The target is an archaeal NAD(P)H-dependent oxidoreductase.

Target sequence: MASILIIAASDGNNLKLAEIIKEKGEEMGNQMSILDLCAVDFPLFTNARAKATETLEGLSEVMAQMAAVDSWFVVAPEYNGSFPSILNNTIAWLSREGDDFRDLFNSRKVGLGTHSGSDGIYVIVAMRQLFSYLGCNVLGRTLRTSYSKPANPDTIVAMLGELEK

Starting minibinder: GGLFVFVDIDQDDDVTVPLIVNDDDDTELYLFDLDDLTLVDTDSDGNRTYELTVTADGFDIDITATVNLDTGTASATATR

Modelled complex:
Amino acid sequence: MASILIIAASDGNNLKLAEIIKEKGEEMGNQMSILDLCAVDFPLFTNARAKATETLEGLSEVMAQMAAVDSWFVVAPEYNGSFPSILNNTIAWLSREGDDFRDLFNSRKVGLGTHSGSDGIYVIVAMRQLFSYLGCNVLGRTLRTSYSKPANPDTIVAMLGELEK
Amino acid sequence: GGLFVFVDIDQDDDVTVPLIVNDDDDTELYLFDLDDLTLVDTDSDGNRTYELTVTADGFDIDITATVNLDTGTASATATR
């Protein structure tokens, strides 16, 4: 049994994909949770806003949720050949949090997935570069889905099995 | 200038080998699949090693990718 946080970077099909992954992980006996970045809805990070914000509401709760699990499964649509701005915005706020920020990511096992209107390889490339830069250990197998290529449950099981280790 | 290469194994076991080439002037992304590479070794554990030399921005880049579809694991290196 492991604990896995699914991080959803949009509130449409990728949130539905997160729910599919959650259901499968629970069937495998894991503790599964979803962090919906759209529901968190942090304000857009700017230098001026960050300087004016002593304590961002909800940030410590997000950090605690991310730290409390063994691994993450990140799902995001492909926007303009990349990941949605809300993913980078959330990380920008997280990076303000002292010495503990780097501990969230270093050696963290991360699985990547997408529901995209296209192949989805560009968002996977972008996210792998992002999380690898931050120090995460990103799985080689990814879950690239679309309307014509629904999520394969065997792939979900295989990826969750790697995250459990 | 930097080189960043990795391997993506999708849900149909199709393998993509993205290569990012950064230099002072631009960033280029190449998307190779296994048909673009040459299989040069298969070991007893099922690891298959593929190679490709590509010329980008006036340099030869040697790519080595190792894939094991039974375990879903992979790695790659790129050197110039």
């Amino acid at each position: 049994m492991a604990s896995i946080l699914i991080i959803a970077a949009s509130d449409g099909n990728n949130l539905k994909l997160a729910e599919i992954i959650k259901e499968k992980g629970e069937e495998m006996g894991n503790q599964m949770s979803i962090l919906d970045l759209c529901a968190v809805d942090f304000p857009l990070f700017t230098n001026a806003r960050a300087k004016a914000t002593e304590t961002l509401e909800g940030l410590s709760e997000v950090m605690a949720q991310m730290a409390a699990v063994d691994s993450w499964f990140v799902v995001a649509p492909e926007y303009n050949g990349s990941f949605p701005s809300i993913l980078n915005n959330t990380i920008a706020w997280l990076s303000r949090e002292g010495d503990d920020f780097r501990d969230l990511f270093n050696s963290r096992k991360v699985g990547l997935g997408t529901h995209s209107g296209s192949d989805g390889i560009y968002v996977i490339v972008a996210m792998r570069q992002l999380f690898s830069y931050l120090g995460c250990n990103v799985l080689g197998r990814t879950l690239r889905t679309s309307y014509s290529k629904p999520a394969n449950p065997d792939t979900i099981v295989a990826m969750l099995g790697e995250l459990e280790k | 200038g930097g080189l960043f290469v990795f391997v993506d194994i999708d849900q149909d076991d199709d393998v993509t080998v993205p290569l990012i080439v950064n230099d002072d002037d631009d960033t280029e992304l190449y998307l190779f699949d296994l048909d673009d590479l040459t299989l040069v070794d298969t070991d007893s554990d099922g690891n298959r090693t593929y190679e490709l030399t590509v010329t980008a921005d006036g340099f030869d880049i040697d790519i080595t990718a190792t894939v094991n579809l039974d375990t879903g694991t992979a790695s790659a290196t790129a050197t110039r």

All structures and binding effects described here are computed, and none has been measured.

What happens when the binder has tyrosine in place of Phe6 and glutamine in place of Asn22? Phe6, in a loop, rests against the target's Val125 and Arg128, while Asn22 makes no lasting contact. Predicted affinity is higher, and this mutant becomes the current lead. Tyr6 keeps Arg128 but leaves Val125, Gln22 grazes Gln129, and the binder's Asp8 gains a salt bridge to Arg128. A more polar ring may suit the arginine, though either substitution could be responsible.

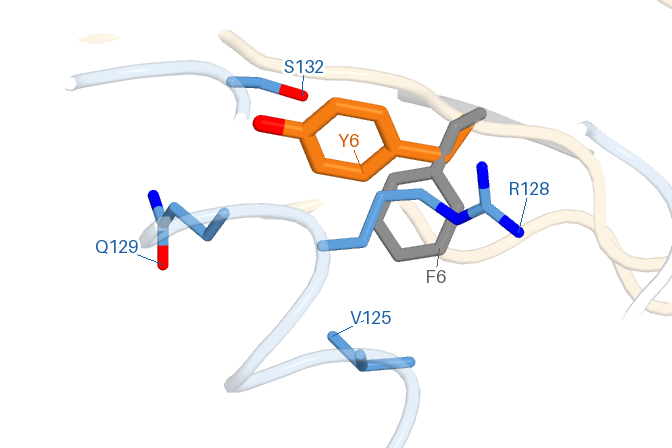
Tyrosine in place of Phe6 near the target's Val125, Arg128, Gln129 and Ser132, with the old side chain gray, the new one orange and target residues blue. Throughout, dashed lines are the polar contacts of just the one model drawn; the text goes by what most predictions agree on, which may be fewer bonds.

How does the lead respond to phenylalanine in place of Ile9 and serine in place of Thr71? Ile9 pairs its strand backbone with the target's Gly140 and Thr142 and leans on Arg141; Thr71 only brushes Glu162. Predicted affinity is much lower. Phe9 preserves the pairing and Ser71 still brushes Glu162, but the binder's Asp10 loses its backbone hydrogen bond to Arg141. These small differences hardly explain such a drop.

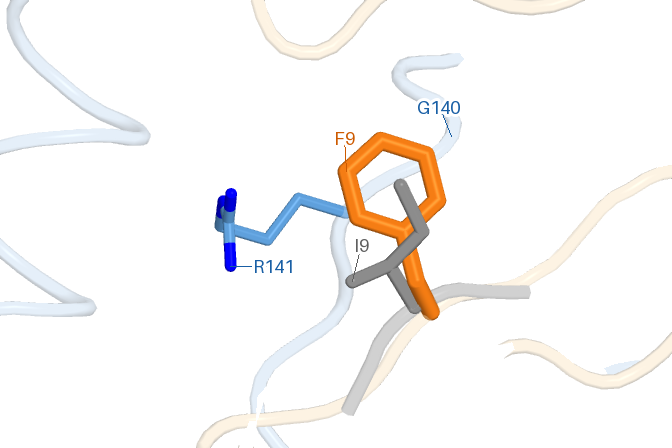
Phenylalanine in place of Ile9, beside the target's Gly140 and Arg141.

What about serine in place of Asp33, a strand residue with no stable target contact? Predicted affinity is essentially unchanged, and the lead stays. Ser33 is also out of contact, so this charge probably matters little.

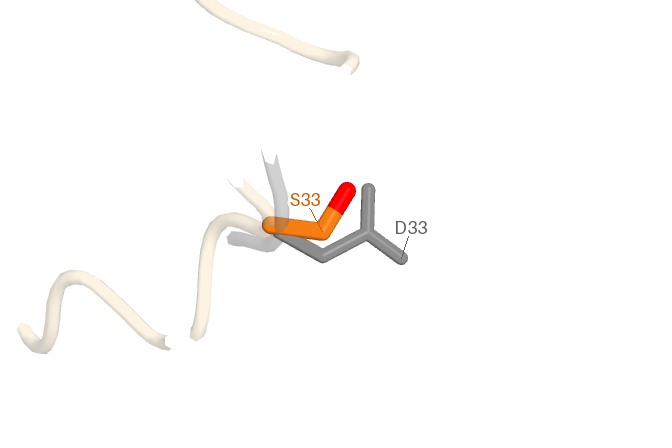
Serine in place of Asp33, with no target residue near enough to draw.

What comes of leucine in place of Phe4 and isoleucine in place of Asp8? Phe4 skims the target's Gln129. Asp8 sits against Ile121, hydrogen-bonds to Thr142 and forms salt bridges with Arg128 and Arg144. This mutant's predicted affinity is lower. Leu4 loses contact, Ile8 keeps only Ile121, and the binder's Ile9 no longer pairs with Gly140. A hydrocarbon cannot replace the carboxylate's polar bonds, which is the likeliest cost.

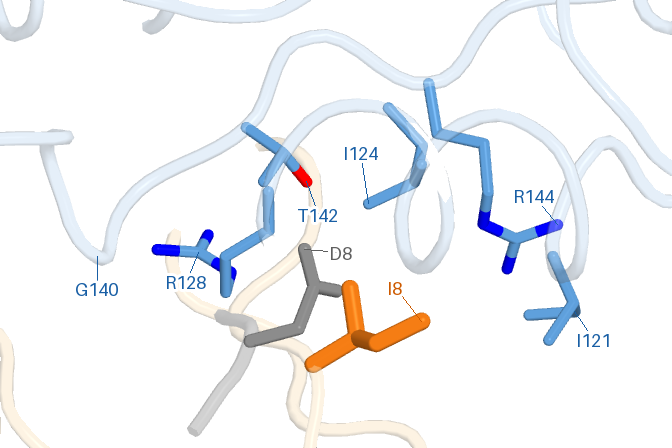
Isoleucine in place of Asp8, among target residues including Ile121, Arg128, Thr142 and Arg144.

Suppose we put lysine in place of Arg48 and tyrosine in place of Ala74, two strand residues with no steady hold on the target? Predicted affinity is higher, and both substitutions join the lead. Lys48 stays out of contact, while Tyr74 lies against the target's Gly140. The backbone of the binder's Val7 gains a hydrogen bond to Arg128, although Asp8 loses its salt bridge there and Asp10 its bond to Arg141. Glycine leaves room for a ring to approach, so Tyr74 is the more plausible contributor.

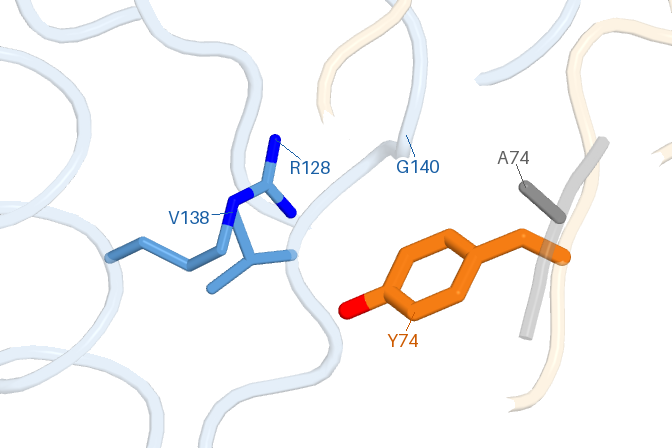
Tyrosine in place of Ala74, near the target's Arg128, Val138 and Gly140.

Next door, what does aspartate in place of Thr73 do? The threonine makes only glancing contact with the target's Glu162. Predicted affinity is higher, making this mutant the current lead. Asp73 has no steady contact itself, but neighboring Tyr74 now hydrogen-bonds to Arg128 and the backbone of Val138. The benefit seems indirect, perhaps a shift that seats the tyrosine better.

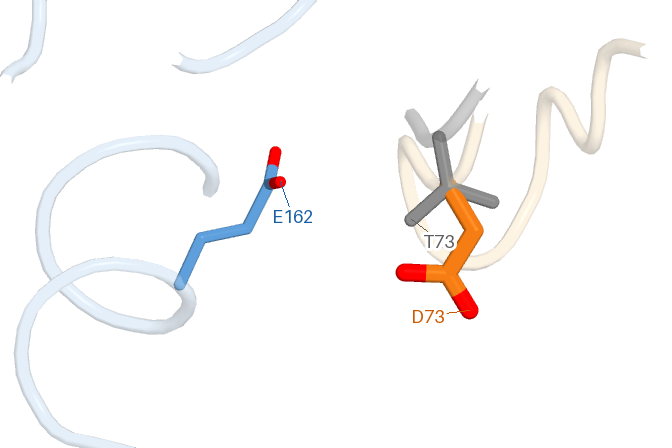
Aspartate in place of Thr73, shown with the target's Glu162.

How do asparagine in place of Asp8 and tyrosine in place of Ile9 fare together? Asp8 engages the target's Ile121, Thr142 and Arg144, and Ile9 pairs with Gly140 and Thr142. Predicted affinity is far lower, and no reliable bound arrangement emerges. Losing the charge beside Arg144 could be the cause, as could a bulky ring on the paired strand.

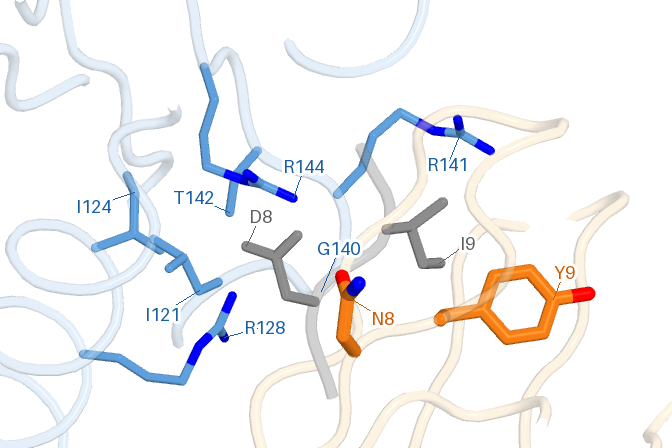
Asparagine in place of Asp8 and tyrosine in place of Ile9, overlaid on the earlier pose near the target's Gly140, Arg141, Thr142 and Arg144.

And methionine in place of Ile9, with aspartate in place of Gln11? Besides its pairing, Ile9 touches the target's Gly140 and Arg141. Gln11, in a loop, nestles against Leu143, Asn152 and Thr155 and hydrogen-bonds to the backbones of Arg144 and Asn152. Here predicted affinity is much lower. Met9 stays paired but leaves Arg141. Asp11 gives up the backbone bonds and forms a salt bridge to Lys149, while the binder's Asp12 loses its own. Aspartate may be too short for glutamine's job, and methionine may support the strand less well than branched isoleucine.

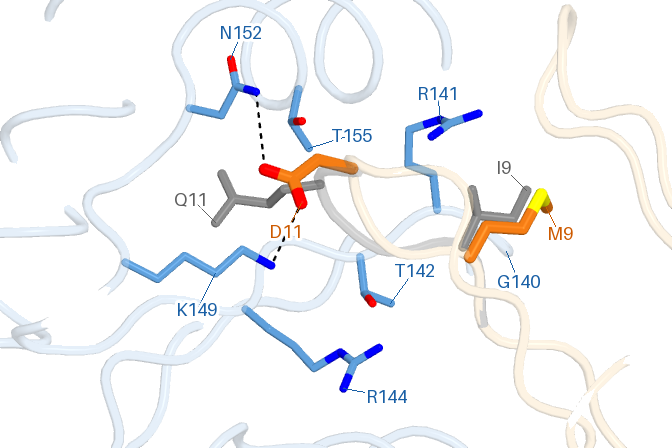
Methionine in place of Ile9 and aspartate in place of Gln11, with target residues including Gly140, Arg141, Lys149 and Asn152.

What follows from leucine in place of Gly72, a strand residue that just reaches the target's Gly140 and Glu162? The predicted affinity is sharply lower. Leu72 presses on Arg141, whose hydrogen bond to the backbone of the binder's Leu69 disappears, though one to Asp10 returns. The added bulk probably displaces the arginine.

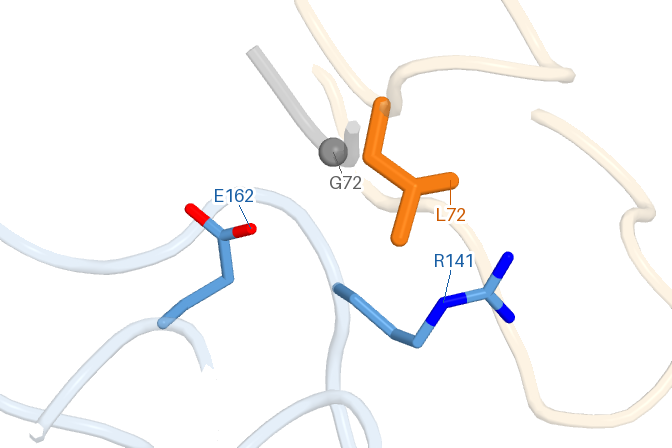
Leucine in place of Gly72, beside the target's Arg141 and Glu162.

What if we use glutamate in place of Leu31 and serine in place of Tyr74? Leu31 covers the target's helical Ile121 and Tyr122, while Tyr74 lies on Leu139 and Gly140 and bonds to Arg128 and Val138. Predicted affinity ends up far lower. Glu31 loses Tyr122 and brings its negative charge near the target's Asp119, and Ser74 retains only a faint contact with Gly140. Repulsion and the missing ring may both contribute.

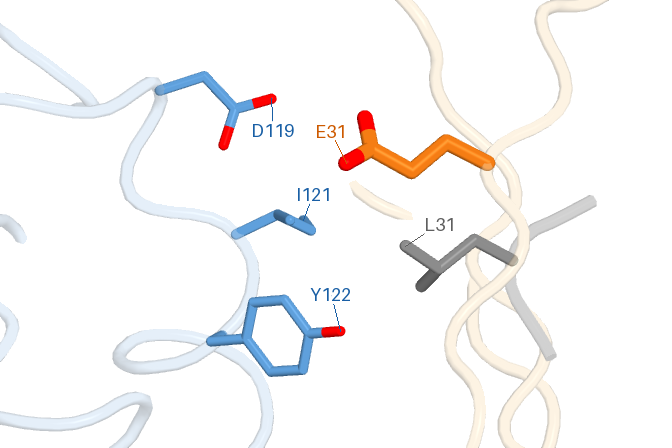
Glutamate in place of Leu31, near the target's Asp119, Ile121 and Tyr122.

What do leucine in place of Tyr6 and aspartate in place of Ile20 bring? Tyr6 rests on the target's Arg128, and Ile20 lightly touches Val125 and Gln129. Predicted affinity is much lower, with no dependable pose to inspect. Arg128 may prefer a flat ring, or a charge may be unwelcome beside nonpolar Val125.

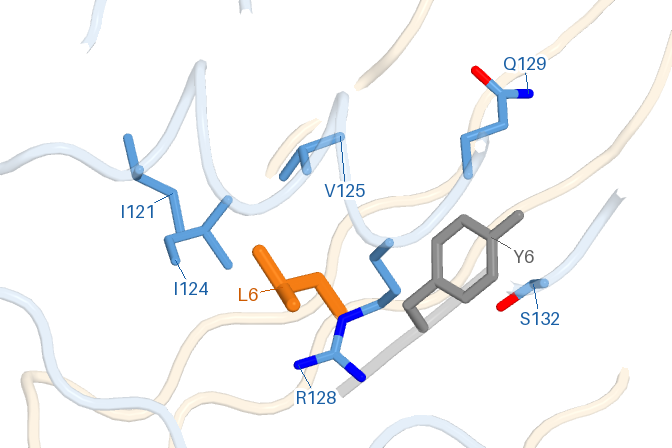
Leucine in place of Tyr6, overlaid on the earlier pose near target residues including Val125 and Arg128.

How about lysine in place of Gln11, whose amide bonds to the target's backbone at Arg144 and Asn152? This substitution alone leaves predicted affinity far lower and the binder's placement uncertain. Lysine cannot both donate and accept hydrogen bonds as the amide does, and Arg144 and Lys149 would probably repel it.

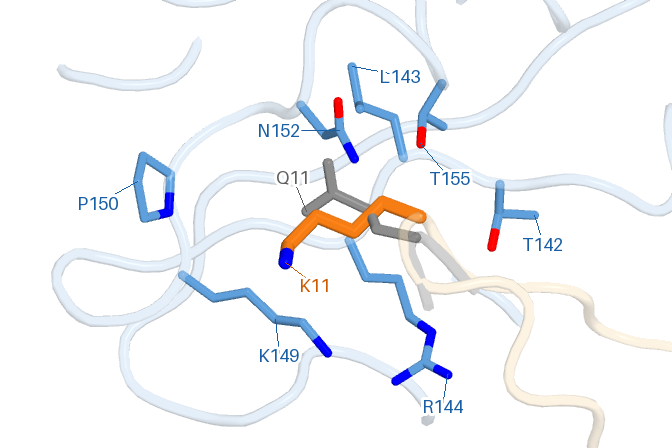
Lysine in place of Gln11, overlaid on the earlier pose near target residues including Arg144, Lys149 and Asn152.

One position earlier, what is the effect of lysine in place of Asp10, which forms a salt bridge with the target's Arg144? Predicted affinity is much lower, and the complex cannot be modelled with confidence. Reversing the charge presumably turns attraction into repulsion.

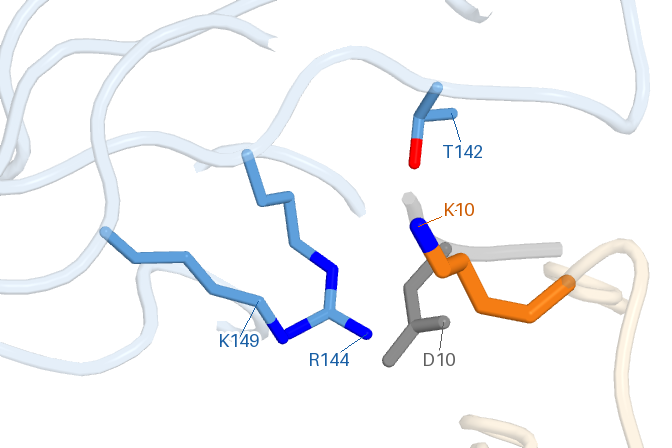
Lysine in place of Asp10, overlaid on the earlier pose near the target's Thr142, Arg144 and Lys149.

What happens with aspartate in place of Gln11 and alanine in place of Tyr74? The glutamine holds the target's backbone at Arg144 and Asn152, and the tyrosine bonds to Arg128 and Val138. The pair gives lower predicted affinity. Ala74 falls out of contact, and Asp11 bonds to Thr155 and again takes Lys149 from the binder's Asp12. That exchanged salt bridge apparently cannot make up for the lost hydrogen bonds and packing.

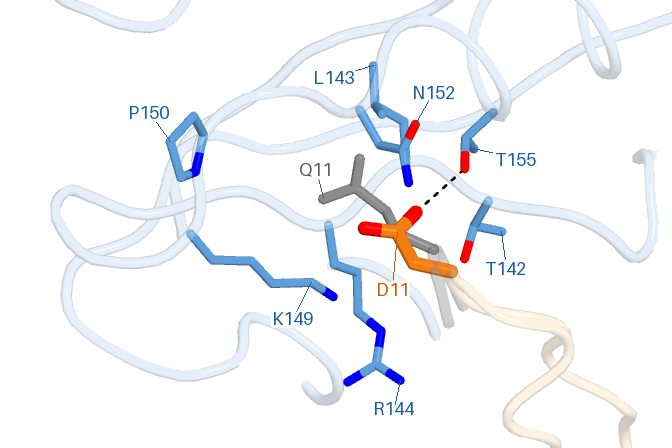
Aspartate in place of Gln11, with target residues including Arg144, Lys149, Asn152 and Thr155.

What about tyrosine in place of Thr16 and lysine in place of Ile20? On the same strand, Thr16 grazes the target's Ile121 and Arg144, and Ile20 grazes Val125 and Gln129. Predicted affinity is lower. Lys20 hydrogen-bonds to Gln129 and Tyr16 only skims Arg144, while the binder's Asp10 loses Arg144 and Leu31 loses Tyr122. The new bond seems not to repay those losses.

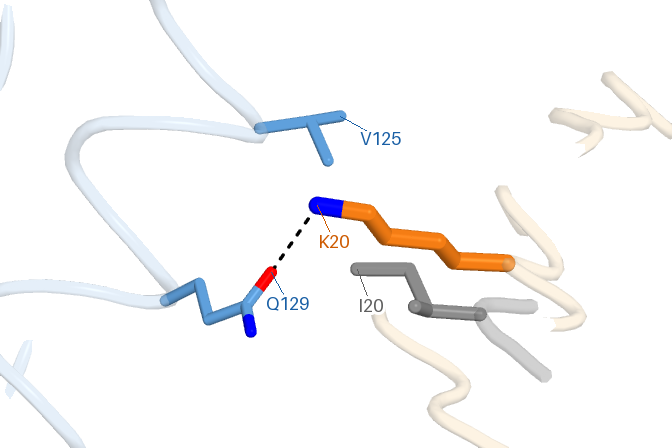
Lysine in place of Ile20, beside the target's Val125 and Gln129.

The best design is therefore the lead carrying Tyr6, Gln22, Lys48, Asp73 and Tyr74. Its predicted affinity is far higher than the starting binder's, and its interface is modelled with confidence.

Final sequence: GGLFVYVDIDQDDDVTVPLIVQDDDDTELYLFDLDDLTLVDTDSDGNKTYELTVTADGFDIDITATVNLDTGDYSATATR

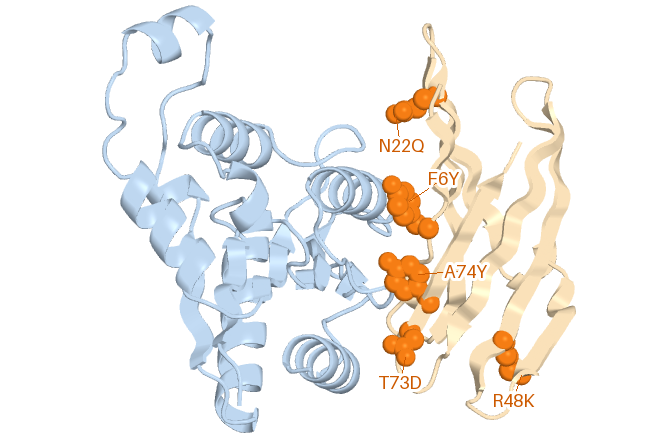
The final complex, with the target pale blue, the binder pale orange and side chains that differ from the start as orange spheres.

So what does this target want? The predictions favor a binder strand paired with its Gly140 and Thr142, with isoleucine at binder position 9. Aspartates at 8, 10, 12 and 13 meet the target's positive Arg141, Arg144 and Lys149, and glutamine at 11 reaches its backbone. Tyrosines at 6 and 74 engage Arg128, the latter apparently helped by aspartate at 73. The binder's nonpolar Pro18, Leu29 and Leu31 cover the helical patch of Ile121, Tyr122 and Val125.

The predictions argue against lysine at binder position 10 or 11 and against bulk at 72. Less certainly, since these substitutions came in pairs, they disfavor removing the charge at 8, replacing Ile9, shortening Gln11, losing either tyrosine's ring, or putting a charge at 20 or an acid at 31.